# A nanobody against thiamine-phosphate synthase

The nanobody covered a patch of thiamine-phosphate synthase from Actinomycetes made up of a helix, the loop after it, neighbouring strands and a stretch near the N terminus.

Target sequence: MTTAKPGLADSVDWRLYFVTDTPLAGGPERVPWFVEQAVIGGAGVVQIRDKTLPHDDFLALTKACVTANQRAYERCGRQAALVVNDRLEVAEELGLNVHMGQSDGDIREARRRLGDGLLIGLSISNQTELDAEFAAQSADVLGLSPIWDTPTKTDTEAALGLDGAATLVQQTNRRAKTVAIGGISHGNVRSVIGTGVDGICVVSAIAARPDPQQAAAELLKAWDDSSASV

Starting nanobody: EVQLVESGGGLVQPGGSLRLSCAASDYTLSSYDVGWYRQAPGKGREFVAAIMRSGKTIYADSVKGRFTISRDNSKNTVYLQMNSLRAEDTAVYYCAALVSLRTGFQYWGQGTQVTVSS

All structures and binding outcomes here came from computation, not experiment. Numbering runs sequentially along each chain and follows no antibody scheme.

At the start, binder residues D33, M52, L98 and L101 gathered around Y73 on the target helix. Framework residues Y37 and F47 met the following target loop at G77, while CDR3 reached across to target N97 and L8. Each design was built from and compared with the best so far, called the reference.

## CDR2 and the centre of CDR3

Pairing M52L in CDR2 with R102P in CDR3 gave a predicted loss. Leucine kept methionine's contacts with target Y73 and E74, but proline touched only target V66, where arginine had also reached L96. Lost packing or a constrained backbone at 102 could explain this, though the substitutions were not separated.

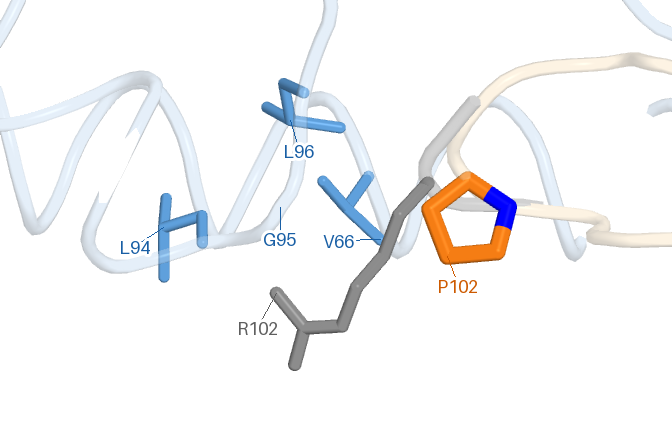
R102P beside target V66, L94, G95 and L96, with the old side chain gray, the new one orange and target residues blue. The close-ups each come from a single predicted structure, whose polar contacts are dashed; the text counts only contacts that most of the models share.

With I58V in CDR2 and L101E in CDR3, predicted affinity fell sharply, and the binder could not be placed reliably. I58 had rested on target E74 and C76, and L101 on target N69, Q70, Y73 and Q79. The cost of partly burying a carboxylate makes glutamate the likelier culprit.

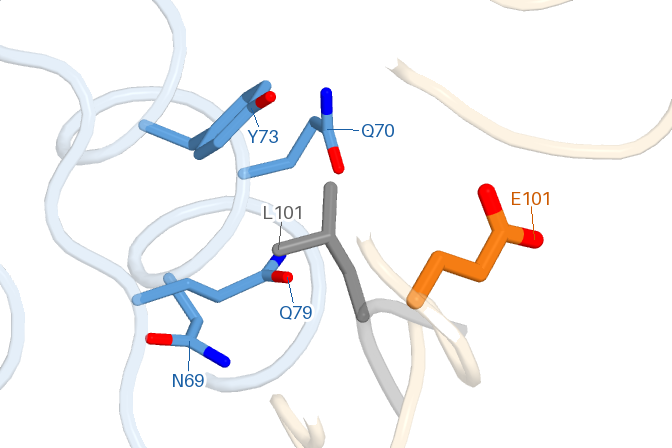
L101E among target N69, Q70, Y73 and Q79.

G35L in CDR1 together with R102Y was predicted to strengthen binding, and this design became the reference. L35 packed against target Y73, which glycine had only grazed. Y102 retained target V66 and L96, added L94 and made a main-chain hydrogen bond with L82. Binder D33 gained a hydrogen bond to target Y73, while binder Y37 and Q106 lost theirs to the target loop. Both new side chains plausibly improved nonpolar packing, so neither can take sole credit.

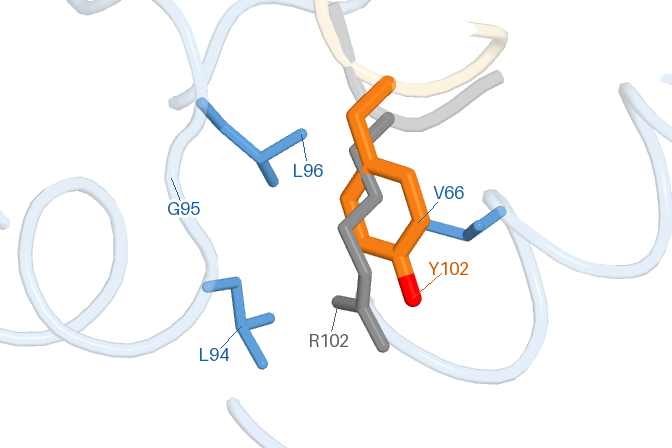
R102Y with target V66, L94, G95 and L96.

## The edge by the target's N terminus

Computed binding went down with Q106D in CDR3. Glutamine had brushed target S11 and Q79, and aspartate only just reached target K5. Hydrogen bonds rearranged along the loop, while binder Y102 lost target L94 and binder F105 lost target L8. Any attraction to the lysine apparently failed to offset that disturbance.

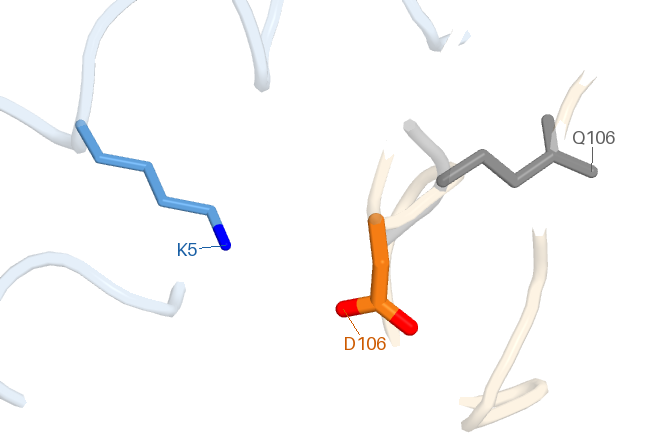
Q106D near target K5, with the old binder laid onto the new pose.

Combining I58V with F105R in CDR3 produced a predicted gain, and both were carried forward. The shorter V58 kept target C76 but let go of E74. R105 lay against target L8 as phenylalanine had, presumably using its aliphatic stem, despite the like charge of target K5 nearby. Binder Y37 gained a hydrogen bond to target Q79 as binder L98 lost its packing there. These mixed changes do not clearly explain the gain.

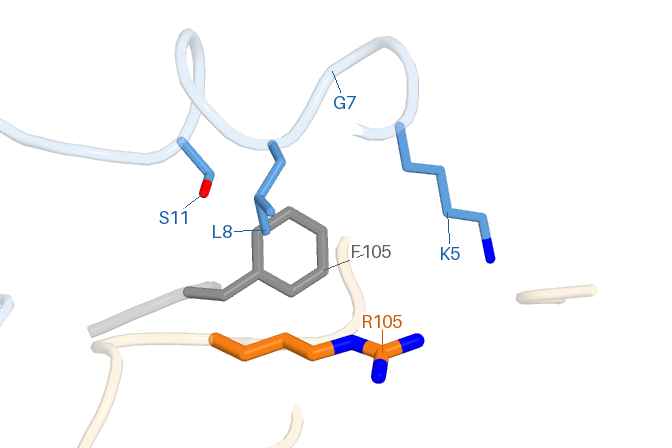
F105R with target K5, G7, L8 and S11.

## Around the target helix and its loop

The CDR3 substitutions L98M and T103I brought a large predicted loss, leaving no trustworthy model of the complex. L98 had packed against target Y73, while T103 had touched target L118 and formed a backbone hydrogen bond with N97. Either methionine's flexibility or isoleucine's extra bulk might have unsettled the loop.

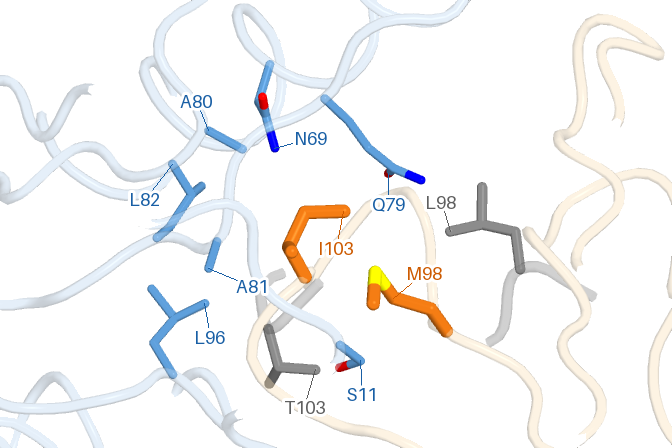
T103I and L98M with target S11, N69, Q79, A80, A81, L82 and L96.

G104L, also in CDR3, was predicted to weaken binding. Glycine had sat lightly against target Q79, A80 and A81. Leucine packed against Q79, but the binder shifted: its L101 lost the backbone hydrogen bond to target N69 and its packing on Q70 and Q79. New backbone bonds to target Q70 apparently did not compensate.

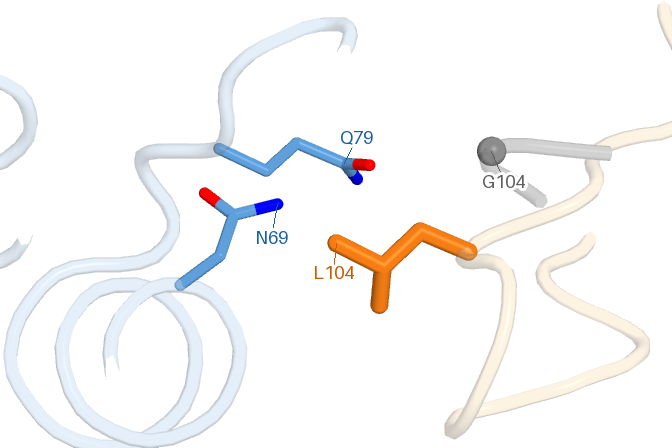
G104L near target N69 and Q79, with the old binder laid onto the new pose.

When D33M in CDR1 was joined by Q106L, computed binding dropped steeply and no convincing arrangement emerged. Q106 had made only a glancing contact with target Q79, whereas D33 had both packed against target Y73 and hydrogen-bonded to it. Methionine is a poor replacement for that acceptor, which suggests, without isolating it, a problem at 33.

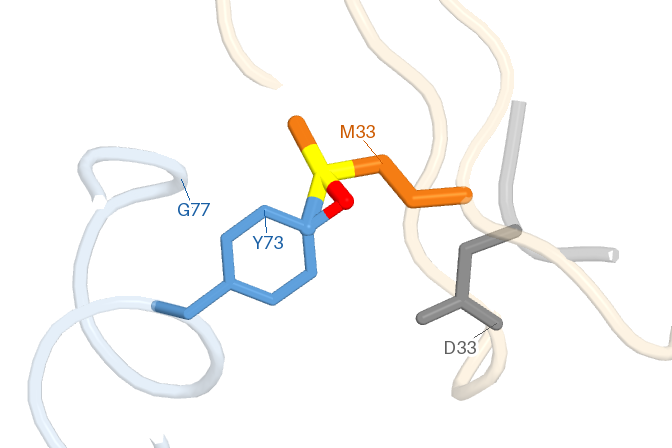
D33M beside target Y73 and G77.

A50G in CDR2 plus L101V was predicted to weaken binding greatly, and the binder's position became uncertain. A50 had scarcely met target Y73, but L101 had lain against target Q70, Y73 and Q79. Valine may be too short to span that surface, and glycine may also have loosened CDR2.

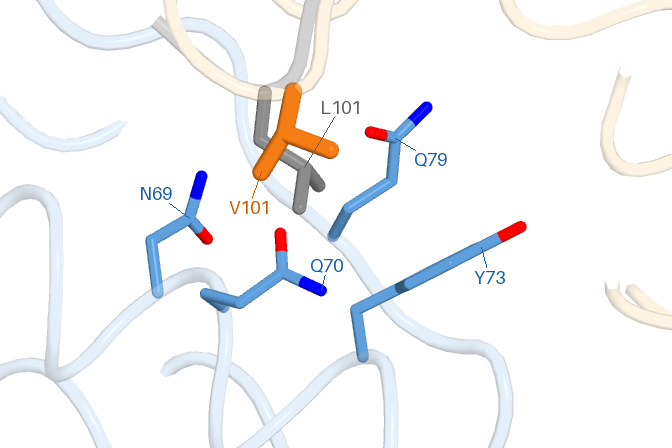
L101V among target N69, Q70, Y73 and Q79.

## The target strand and the helix face

Predicted affinity rose with T103S, which entered the reference. Serine preserved the backbone hydrogen bond to N97 on a target strand and gave up threonine's packing against target L118. The residues differ by a methyl group, so perhaps removing it let the loop sit more comfortably, although no new contact accounted for the gain.

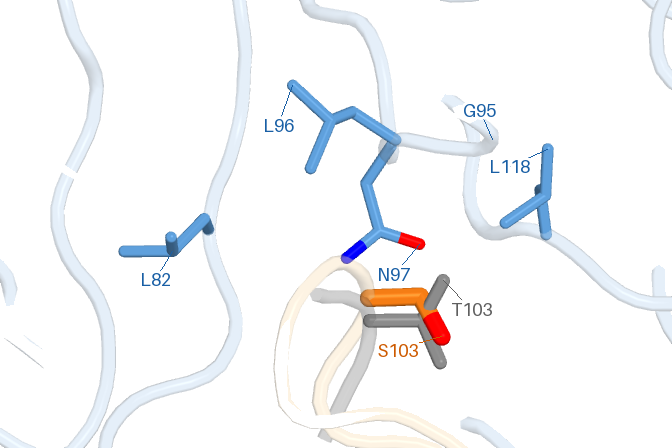
T103S with target L82, G95, L96, N97 and L118.

M52R, combined with the reversion S103T, gave a large predicted loss with no dependable binding geometry. The reversion undid a favourable step beside target N97. Arginine meanwhile put a charge where methionine had packed against target Y73 and E74, and the nearby glutamate was evidently not enough to rescue the pair.

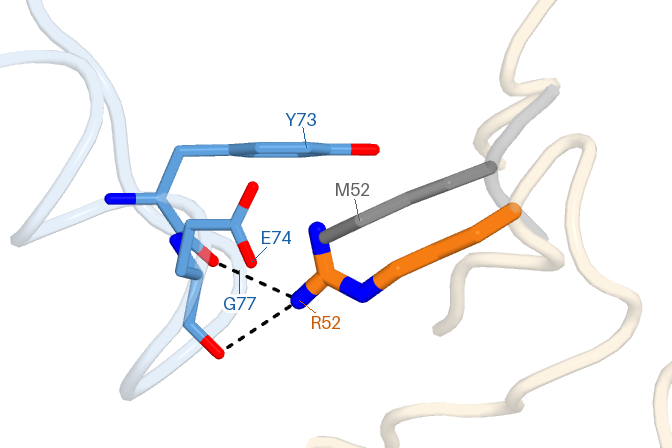
M52R near target Y73, E74 and G77.

M52W alone sent computed binding far down. The complex could not be modelled with confidence, so tryptophan's contacts are unknown. Its broad, rigid ring probably could not fit where the flexible methionine had lain against target Y73 and E74.

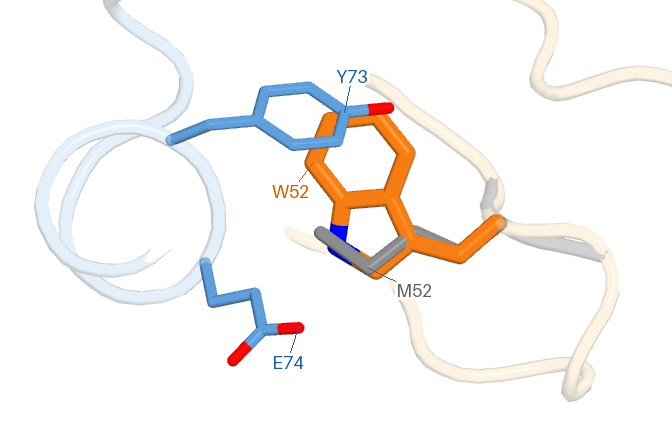
M52W beside target Y73 and E74, with the variant laid onto the earlier design's pose.

## The CDR1 rim

S31T and Y32N left predicted affinity essentially unchanged, and the reference was retained. Neither CDR1 position touched the target consistently, before or after, which probably explains the tolerance. Binder L98 picked up packing against target Q79, and binder W108 a hydrogen bond to the backbone of target S11, without evident benefit.

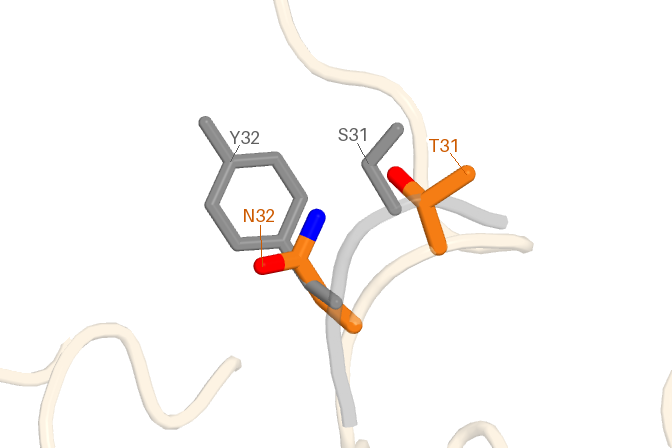
S31T and Y32N, with no target residue close enough to be drawn.

## Along CDR3 and across to CDR2

For S103N, the result was a large predicted loss. Asparagine kept the backbone hydrogen bond to target N97 and added packing against L118, so the contacts alone do not explain it. Since threonine also touched L118 and fared worse than serine, the site seems to prefer a smaller residue.

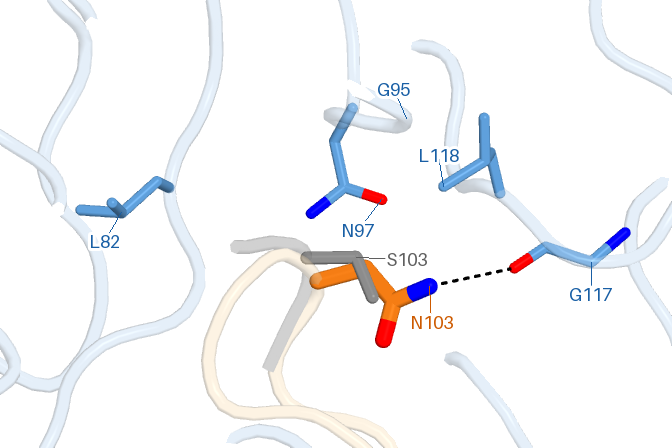
S103N with target L82, G95, N97, G117 and L118.

Predicted affinity fell heavily with M52F and Y102F, and no reliable placement was found. Y102 had covered target V66, L94 and L96, and phenylalanine removed only its hydroxyl. A ring at 52, against target Y73 and E74, may have met the same difficulty as tryptophan, but a role for that hydroxyl cannot be excluded.

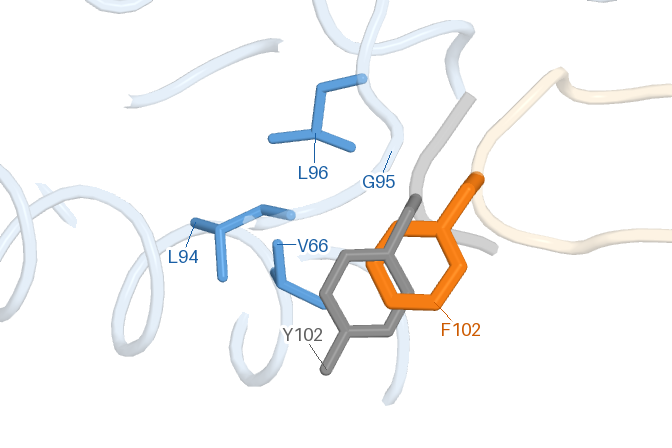
Y102F with target V66, L94, G95 and L96.

G104V was predicted to weaken binding severely. Glycine had skimmed target A80 and A81. Valine packed against target Q79, but the backbone hydrogen bonds from binder L101, Y102 and S103 to target N69, L82 and N97, respectively, all disappeared. As with leucine, adding a side chain seemed to displace CDR3, whether by crowding or by disfavouring a backbone shape open to glycine.

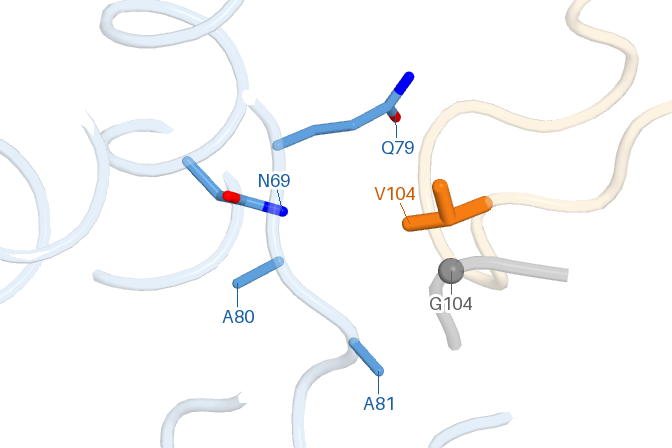
G104V near target N69, Q79, A80 and A81.

With M52T and L101S, computed binding went down sharply and the model offered no credible complex. Both substitutions put short, polar side chains where longer nonpolar ones had flanked target Y73. They probably stripped packing from the helix face, though their separate shares are unknown.

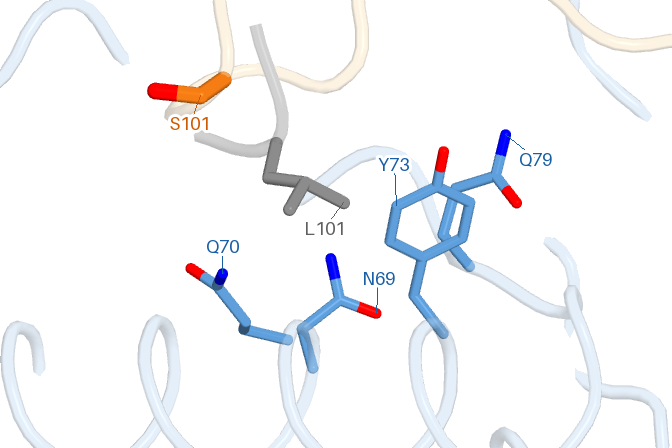
L101S among target N69, Q70, Y73 and Q79, with the variant laid onto the earlier design's pose.

## The whole interface

The best design carried G35L, I58V, R102Y, T103S and F105R. It showed a large predicted gain over the start, and its interface was modelled with confidence.

Final nanobody: EVQLVESGGGLVQPGGSLRLSCAASDYTLSSYDVLWYRQAPGKGREFVAAIMRSGKTVYADSVKGRFTISRDNSKNTVYLQMNSLRAEDTAVYYCAALVSLYSGRQYWGQGTQVTVSS

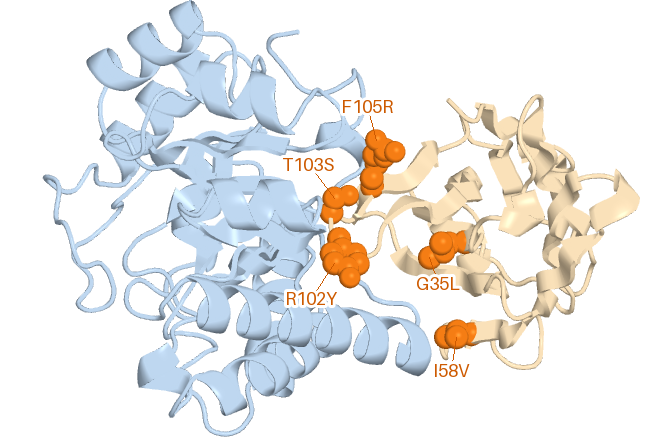
The final complex, with the target pale blue, the binder pale orange and side chains that differ from the start as orange spheres.

The predictions favour a binder that surrounds target Y73 with a hydrogen-bonding aspartate at 33 and nonpolar, nonaromatic side chains at 52, 98 and 101. They also favour a CDR3 whose backbone bonds to target N69, L82 and N97, with tyrosine at 102 over target V66, L94 and L96, a small serine at 103 and glycine at 104. At the edges, binder Y37 and K56 supplied hydrogen bonds, while V58 and R105 packed against target C76 and L8. Binder L35, V58, Y102 and R105 arrived in pairs, so their individual worth remains uncertain.

The clearest things to avoid, each a predicted loss by itself, are tryptophan at 52, asparagine at 103, leucine or valine at 104, and aspartate at 106. Paired substitutions also caution against shortening L101 or making it polar. Above all, the predictions favour preserving the close fit of the CDR3 backbone over adding side-chain bulk at 103 or 104.